Student: Which surface of the target does this antibody Fv cover?

Tutor: It covers a helix and the C-terminal tail of the Zymomonas DNA repair protein RadC, along with neighboring loops. All the structures and outcomes we discuss are computed, and none is measured.

Student: Here is the target sequence: MKLSLAISDRQESRHHRGCVRCLEDAIGLFEWRFVGLKIEQVHIAYMTSEGNILAVIGENVGDHLMSYLDVRNILRHAIILSADSLIVAHNHPSGDPTPSYMDKETTRRLALVTRMAGIQLIDHLIFANKKCQSFHSIGLL

And here is the starting design: VH: QVQLVQSGAEVKKPGASVKVSCKASGYGVFWFNIHWVRQAPGQGLEWMGYISIQDGGAKYNEKFRGKATMTSDTSASTAYMELSSLRSDDTAVYYCARIDIDYYAFVYWGQGTTVTVSS VL: DIVMTQSPSTLSASVGDRVTITCKASQDIERELAWYQQKPGKAPKLLISDASKLQSGVPSRFSGSGSGTEFTLTISSLQPDDFATYFCQQSYSLPFTFGQGTKLEIK

Folding the sequences together gives this model.
């Protein structure tokens, strides 16, 4: 990160709450990124153990299915950023935020791999038709 | 290893209240849900709700809204459940439990806290 | 709320028997079903998740099957350690709900 990013224009991202402390913070971090999409997209927030946001990175450009989530690339980003925890978010263009079987299996796989690397997967958010479901809030975490 | 350790058995009179604790240790200790499940003598299991250790957010089974109040102490990794206005039919074993994401099922259970309400 | 109905409520069997316990859901729950074993005075123990996935350390004589609204737990050759109460549980939606239980007793 450049010094100018830390001091001036890049502080705009910190106005979006520099940390995640609750589900409401996480929703605010991701919701605007999925407005109007007709394809699935995935974004991942990389955070410290205290929930301070290090970066939010879009994944799976070109192939947006959760079943093809590039776990290797996610680990690479997490290591470079020195992240301690992650939140995963994606959208369902169908308008139904209910996790599919593949959403659950892909989340399980990511959680296992990140746990082995000492990184906690905090939550998975699904956005659809101005609705959001959290794995945490529906009792899956 | 994830462990859940509950407070000891309680004997109460009708109209009293009781507060059961569940201390969690192990992997992922600051951001997870603790679920509460009750079992009346000779009866099945009933899910009562959960509380998030991190932010204290709770979700209640409507059957227990007003009877149970769930709170947490994040720094102590401890969940609490208070039962108010106790009646004899609140006599049960109360378990805390946690889902393991590898199974999406209750893998971790506390030892249970027996609450007996008798006059 | 999704109602989980187990049958039978009580089952008497001998060591070596094959036993089957059925769990029916009041609506389609896909494969979001777990089976637990509970012995007196103990917390429930997870046996099977996702309808048919056997948990680590659970003997292979236990198996689960089903999807949608009907599910079964089968013990292929009953052992003395298997006399307990068995519960199914749906995790498809909140509130999570359990079947009423099946008590497996020695004949």
């Amino acid at each position: 990160m450049k010094l100018s990013l830390a001091i001036s224009d890049r502080q705009e991202s910190r106005h979006h709450r520099g940390c995640v402390r609750c589900l409401e913070d996480a929703i605010g971090l991701f919701e605007w990124r999925f407005v109007g999409l007709k394809i699935e997209q995935v974004h991942i927030a990389y955070m410290t153990s205290e929930g301070n946001i290090l970066a939010v990175i879009g994944e799976n450009v070109g192939d947006h299915l959760m079943s093809y989530l590039d776990v290797r690339n996610i680990l690479r980003h997490a290591i470079i950023l020195s992240a301690d925890s992650l939140i995963v978010a994606h959208n369902h263009p169908s308008g139904d935020p209910t996790p599919s079987y593949m959403d659950k299996e892909t989340t399980r796989r990511l959680a296992l791999v990140t746990r082995m690397a000492g990184i906690q997967l905090i939550d998975h958010l699904i956005f659809a038709n101005k609705k959001c479901q959290s794995f945490h809030s529906i009792g899956l975490l | 290893q994830v462990q859940l350790v509950q407070s000891g058995a309680e004997v109460k009179k009708p109209g009293a209240s009781v507060k059961v604790s569940c201390k969690a240790s192990g992997y992922g200790v600051f951001w997870f849900n603790i679920h509460w499940v009750r079992q009346a003598p000779g009866q099945g299991l009933e899910w009562m709700g959960y509380i998030s250790i991190q932010d204290g957010g709770a979700k209640y089974n409507e059957k227990f809204r007003g009877k149970a109040t769930m709170t947490s102490d994040t720094s102590a990794s401890t969940a609490y459940m208070e039962l108010s206005s106790l009646r004899s039919d609140d006599t049960a074993v109360y378990y805390c439990a946690r889902i393991d994401i590898d199974y999406y099922a209750f893998v971790y259970w506390g030892q249970g806290t027996t609450v007996t309400v008798s006059s | 709320d999704i109602v989980m109905t187990q049958s039978p409520s009580t089952l008497s069997a001998s060591v070596g028997d094959r036993v089957t316990i059925t769990c029916k859901a009041s609506q389609d729950i896909e494969r979001e079903l777990a089976w637990y074993q509970q012995k007196p005075g103990k917390a429930p123990k997870l046996l099977i998740s996702d309808a048919s996935k056997l948990q680590s350390g659970v003997p292979s004589r236990f198996s689960g099957s089903g999807s949608g609204t009907e599910f079964t737990l089968t013990i292929s050759s009953l052992q003395p350690d298997d006399f307990a109460t068995y519960f199914c549980q749906q995790s498809y939606s909140l509130p999570f709900t359990f079947g009423q239980g099946t008590k497996l007793e020695i004949k």

How do we refer to residues?

Tutor: Numbering runs sequentially along each chain, without an antibody scheme. Binder residues carry VH or VL, and the rest are the target's. Each variant is built on and compared with the best design so far, called the reference.

Student: What does VH Gln54 to Ser do?

Tutor: This CDR-H2 glutamine only grazes target Arg21. Predicted binding is stronger with serine, and the variant becomes the reference. Serine grazes the same residue, so the contacts don't explain the gain.

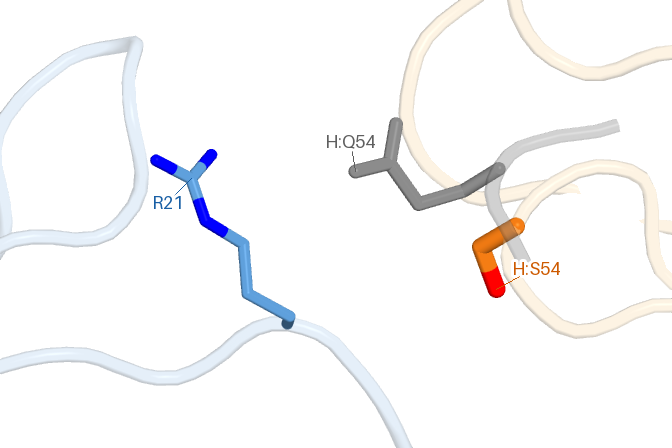
VH Gln54 to Ser near target Arg21, with the old side chain gray, the new one orange and target residues blue. Each close-up shows one of several predicted models, with close polar atoms joined by dashes; the discussion ignores those that don't recur across predictions.

Student: And VH Tyr104 to Glu?

Tutor: The CDR-H3 tyrosine lies against target Lys104, Arg108, Phe135 and Leu140, and hydrogen-bonds to the Lys104 backbone. Computed binding goes down sharply, and no reliable pose emerges. Despite the positive charges nearby, glutamate probably cannot replace the ring's broad packing.

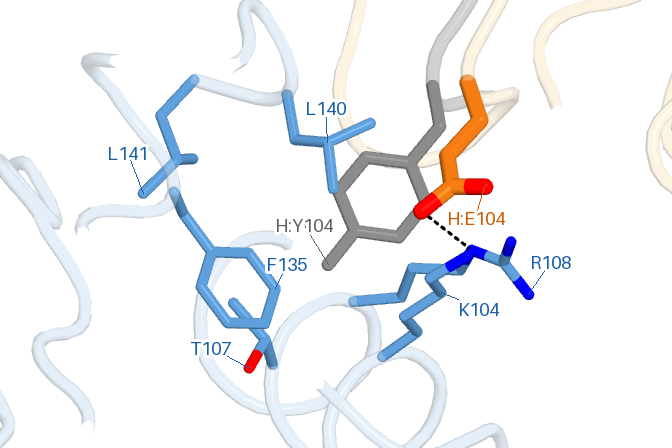
VH Tyr104 to Glu, with target Lys104, Arg108, Phe135 and Leu140.

Student: What about VH Asp55 to Lys?

Tutor: This CDR-H2 aspartate rests against target Cys22. The variant is predicted to bind far worse, and its placement is uncertain. The reversed charge or longer side chain may suit this loop poorly, though the cysteine contact alone doesn't show why.

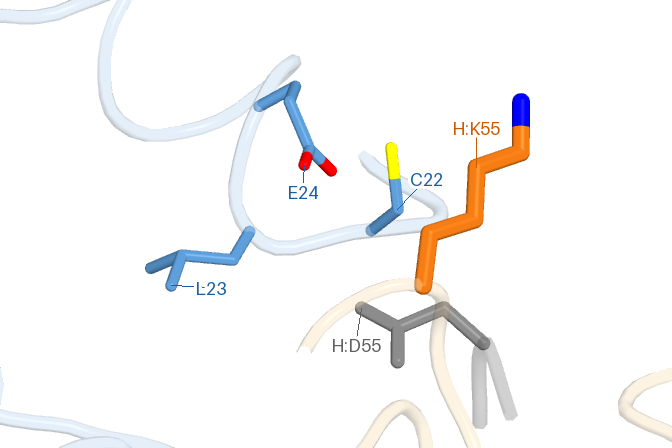
VH Asp55 to Lys beside target Cys22, Leu23 and Glu24.

Student: How does VH Ile99 to Asp fare?

Tutor: The isoleucine, in CDR-H3, meets Leu140 and Leu141 at the target's C-terminus. The substitution is predicted to be very harmful, leaving no dependable pose. Burying a charge against leucines is likely costly.

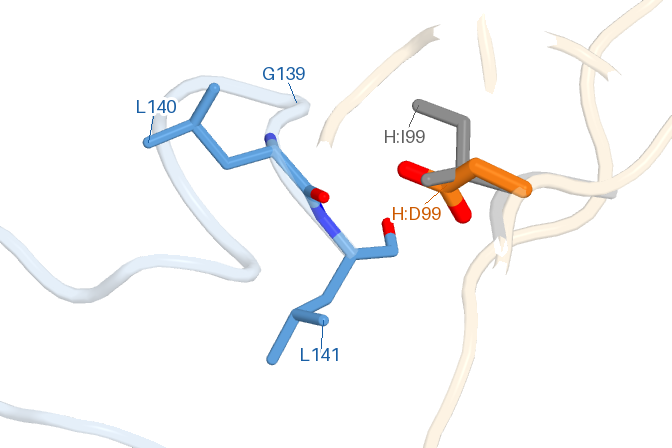
VH Ile99 to Asp, laid onto the reference's pose, with target Gly139, Leu140 and Leu141.

Student: And VH Ile101 to Val, in the same loop?

Tutor: That isoleucine touches target Ala111 and Leu141. Predicted binding is much weaker, and the complex cannot be modelled with confidence. Valine is also hydrophobic and just one carbon smaller, which suggests that reach matters between the helix and the tail.

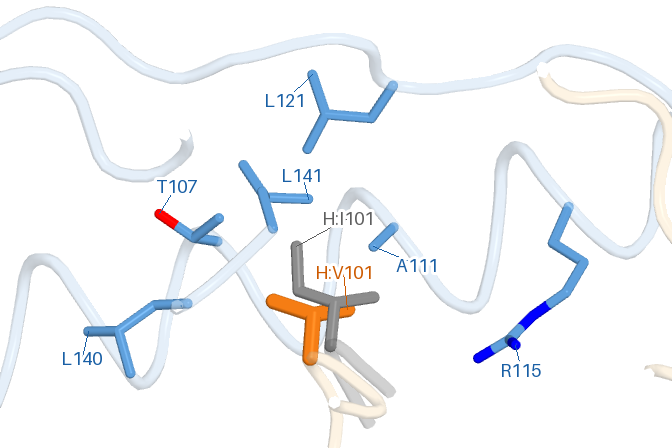
VH Ile101 to Val among target Thr107, Ala111, Leu121 and Leu141.

Student: What happens with VH Gly57 to Lys together with VL Tyr92 to Lys?

Tutor: Neither the CDR-H2 glycine nor the CDR-L3 tyrosine has a consistent target contact. The pair is predicted to be beneficial, and both carry forward. VH Lys57 brushes target Glu24, while VL Lys92 finds no steady partner. Elsewhere, VH Ser54 gains packing against Cys22, and VL Glu32 loses packing against Lys104. Attraction to Glu24 may contribute, but neither substitution can be credited alone.

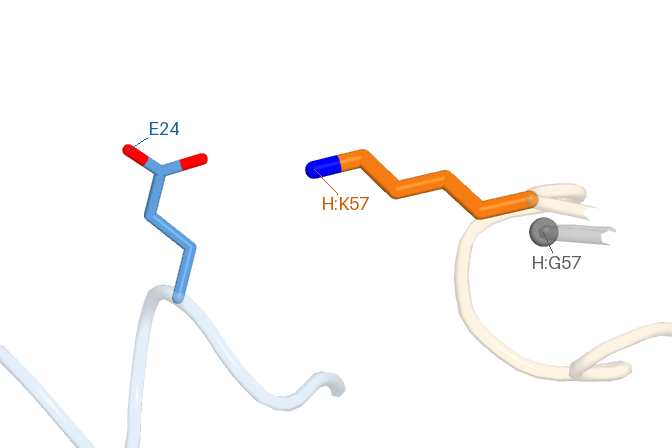
VH Gly57 to Lys near target Glu24.

Student: What about VH Gly28 to Phe with VH Asn33 to Val?

Tutor: Both sit in CDR-H1. The glycine skims target Gln120, while the asparagine lies against His136 and hydrogen-bonds to the backbones of His136 and Leu141. Computed binding drops steeply, with no trustworthy pose. Valine's side chain cannot make those bonds, a plausible cause, but the phenylalanine could also crowd the loop.

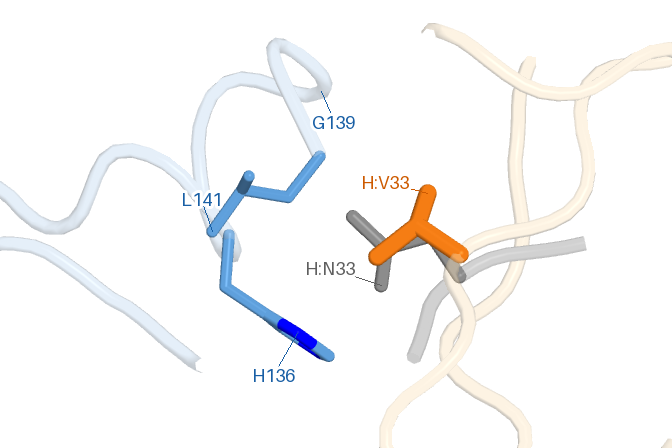
VH Asn33 to Val, with target His136, Gly139 and Leu141.

Student: And VH Trp31 to Asn?

Tutor: This CDR-H1 tryptophan nestles among target residues Val20 through Leu23, Ile87 and Ile122, and both touches and hydrogen-bonds to Asp123 and His136. The substitution is predicted to be strongly deleterious, and no clear binding arrangement remains. Asparagine is probably too small and polar to fill that largely hydrophobic pocket.

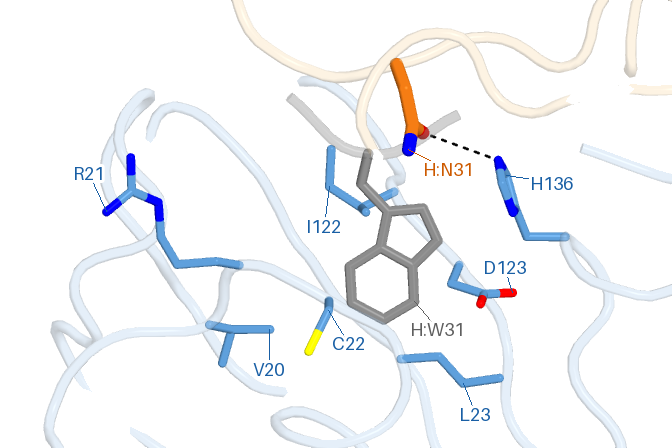
VH Trp31 to Asn among target Val20 through Leu23, Ile122, Asp123 and His136.

Student: Suppose VH Phe32 to His accompanies VH Asn33 to Val?

Tutor: The phenylalanine has only a glancing contact with target His136, and the asparagine makes the backbone bonds described earlier. This variant is predicted to bind much worse and has no reliable pose. The shared valine makes loss of the asparagine a suspect in both pairs, although no variant isolates it.

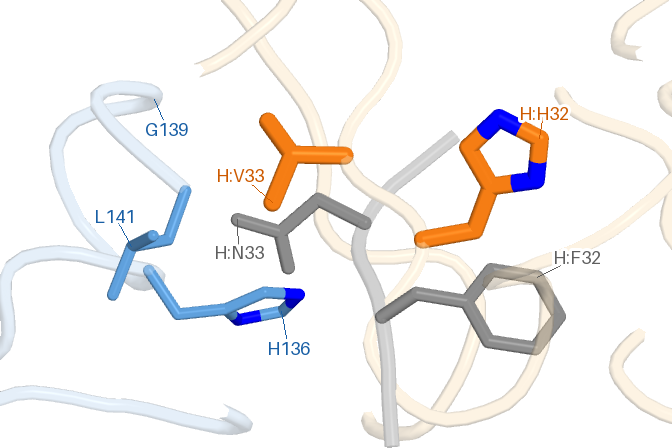
VH Phe32 to His and VH Asn33 to Val, with target His136, Gly139 and Leu141.

Student: How about VH Phe30 to Ile?

Tutor: In the reference, this CDR-H1 ring lightly touches target Val20, Arg21, Ser49 and Gly51. Predicted binding is weaker. Isoleucine makes no lasting contact, VH Tyr27 loses its packing against Gln120, and VH Trp31 loses its hydrogen bond and packing with Asp123. The ring may help position its neighbors.

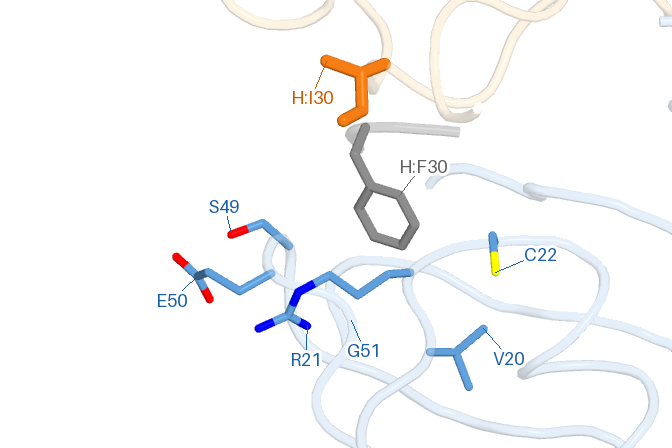
VH Phe30 to Ile near target Val20, Arg21, Ser49 and Gly51.

Student: What does VH Phe32 to Tyr do?

Tutor: The phenylalanine just reaches target His136. The substitution is predicted to be neutral, so the reference stays. Tyrosine keeps that faint contact. VH Asp55 gains packing against Cys22, while VH Trp31 loses its Asp123 contacts and VH Ile101 its packing against Leu121. There seems to be room for the hydroxyl, but little use for it.

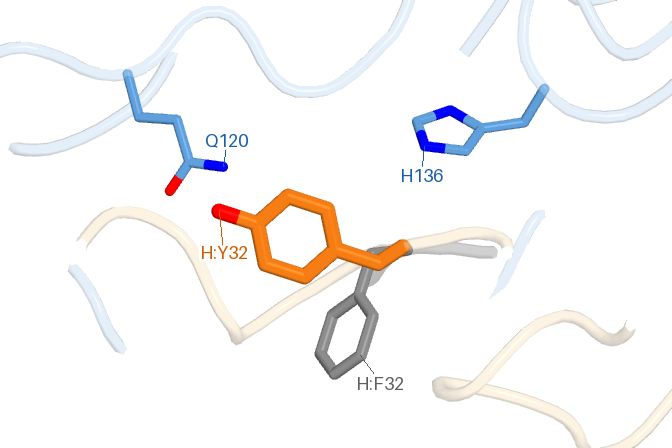
VH Phe32 to Tyr, with target Gln120 and His136.

Student: And VH Phe32 to Val with VH Asp100 to Gly?

Tutor: The phenylalanine grazes His136, and the CDR-H3 aspartate forms a salt bridge with target Arg115. Computed binding goes far down, with the pose unresolved. Losing the bridge may be responsible, but removing the ring or introducing a flexible glycine could also unsettle the loops.

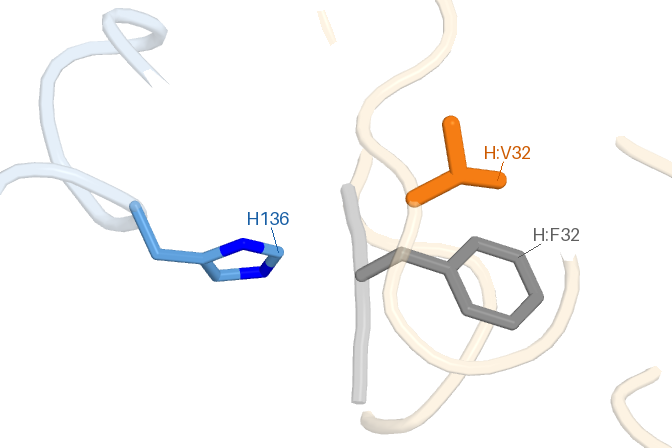
VH Phe32 to Val beside target His136.

Student: What about VH Gly28 to Thr?

Tutor: The glycine has marginal contact with target Gln120. Predicted binding is about the same, and the substitution is not kept. Threonine has no steady contact, though VH Val29 now meets Gln120. Meanwhile, VH His35 loses its hydrogen bond to the Leu141 backbone, VH Tyr50 its packing against Gly139, and VH Ser54 its packing against Cys22. These shifts may roughly cancel.

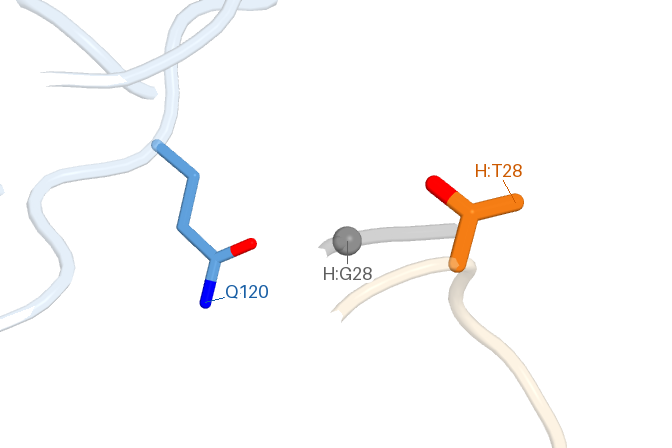
VH Gly28 to Thr near target Gln120.

Student: How does VH Asp100 to Trp fare?

Tutor: This is the aspartate that pairs with target Arg115. Replacing it is predicted to be very harmful, and the binder cannot be placed reliably. Both variants lacking it fare badly, which suggests the salt bridge matters, although tryptophan's bulk may add its own penalty.

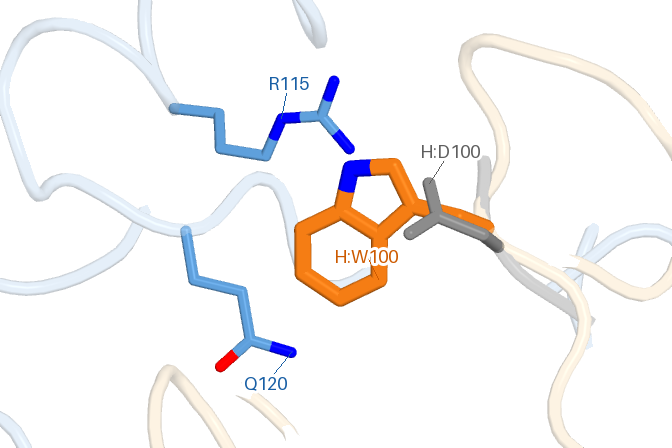
VH Asp100 to Trp, with target Arg115 and Gln120.

Student: And VH Asp102 to Leu?

Tutor: This CDR-H3 aspartate also forms a salt bridge with target Arg115. Predicted binding is much stronger, and the variant becomes the reference. Leucine lies against Ala111, Leu112 and Arg115. It probably covers a nonpolar stretch of the helix that suits aspartate poorly, while VH Asp100 still pairs with the arginine's charge.

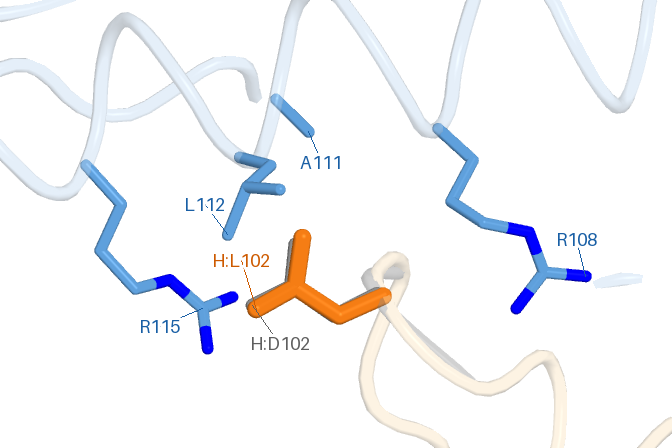
VH Asp102 to Leu, with target Arg108, Ala111, Leu112 and Arg115.

Student: What happens with VH Tyr50 to Trp?

Tutor: The CDR-H2 tyrosine rests on target Gly139 and hydrogen-bonds to the backbones of Ser137 and Gly139. Computed binding is essentially unchanged, so tyrosine stays. Tryptophan contacts Ile138 and Gly139 without those bonds, and VH His35 loses its bond to the Leu141 backbone. Broader packing may offset the lost polar contacts.

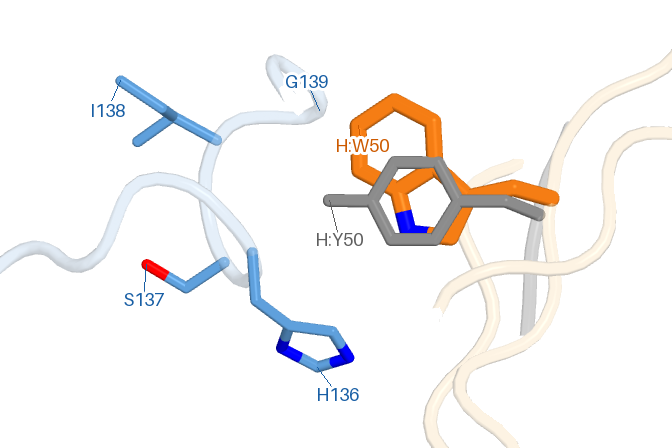
VH Tyr50 to Trp beside target His136, Ser137, Ile138 and Gly139.

Student: And VH Tyr103 to Gly?

Tutor: This CDR-H3 tyrosine has no consistent contact with the target. The substitution is predicted to be harmless but brings no gain, so it is not kept. Glycine has no steady partner either. VH Phe30 gains contacts with Met47, Ser49 and Gly51, while VH Ser54 loses its packing against Cys22. The tyrosine ring apparently contributes little.

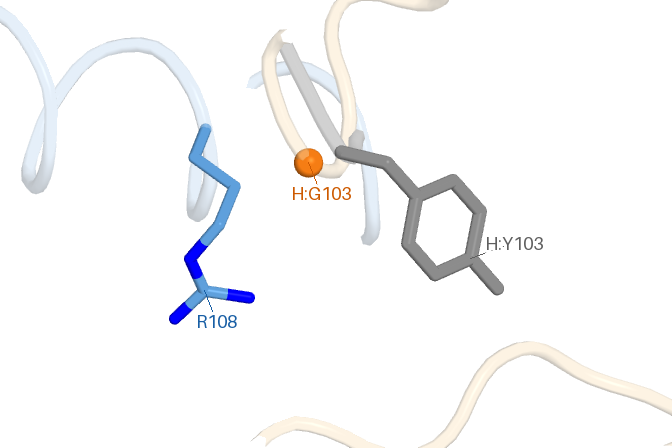
VH Tyr103 to Gly near target Arg108.

Student: Which design comes out best overall?

Tutor: The one combining VH Gln54 to Ser, VH Gly57 to Lys, VL Tyr92 to Lys and VH Asp102 to Leu. It is predicted to bind far better than the start, with a confidently modelled interface.

Its sequence is: VH: QVQLVQSGAEVKKPGASVKVSCKASGYGVFWFNIHWVRQAPGQGLEWMGYISISDGKAKYNEKFRGKATMTSDTSASTAYMELSSLRSDDTAVYYCARIDILYYAFVYWGQGTTVTVSS VL: DIVMTQSPSTLSASVGDRVTITCKASQDIERELAWYQQKPGKAPKLLISDASKLQSGVPSRFSGSGSGTEFTLTISSLQPDDFATYFCQQSKSLPFTFGQGTKLEIK

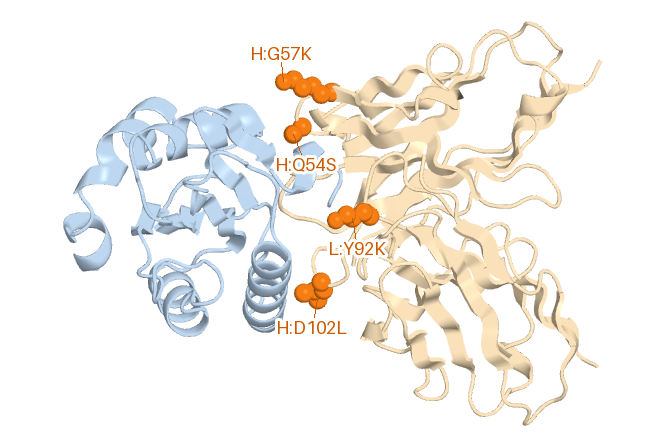
The whole final complex, with the target pale blue, the binder pale orange and side chains that differ from the start as orange spheres.

Student: So what does this target want from a binder?

Tutor: The predictions favor well-fitted hydrophobic side chains, mostly from VH. That means a large aromatic at VH Trp31 for the pocket around target Ile122, and VH Ile99, VH Ile101 and VH Tyr104 around the terminal leucines. On the helix, they favor VH Leu102 against Ala111 and Leu112, with an acidic VH Asp100 beside Arg115.

They also favor keeping VH Asn33 for its bonds to the tail's backbone, though that evidence comes from paired substitutions. At the edges, they prefer serine to glutamine at VH 54 and phenylalanine to isoleucine at VH 30, while VH 50 accepts tyrosine or tryptophan. VL Glu32 and VL Lys53 add modelled salt bridges to Lys104 and Glu105, which no variant tests directly.

The changes to avoid, by these predictions, are acidic residues at VH 99 or VH 104, smaller side chains at VH 31 or VH 101, lysine at VH 55, and loss of the aspartate at VH 100.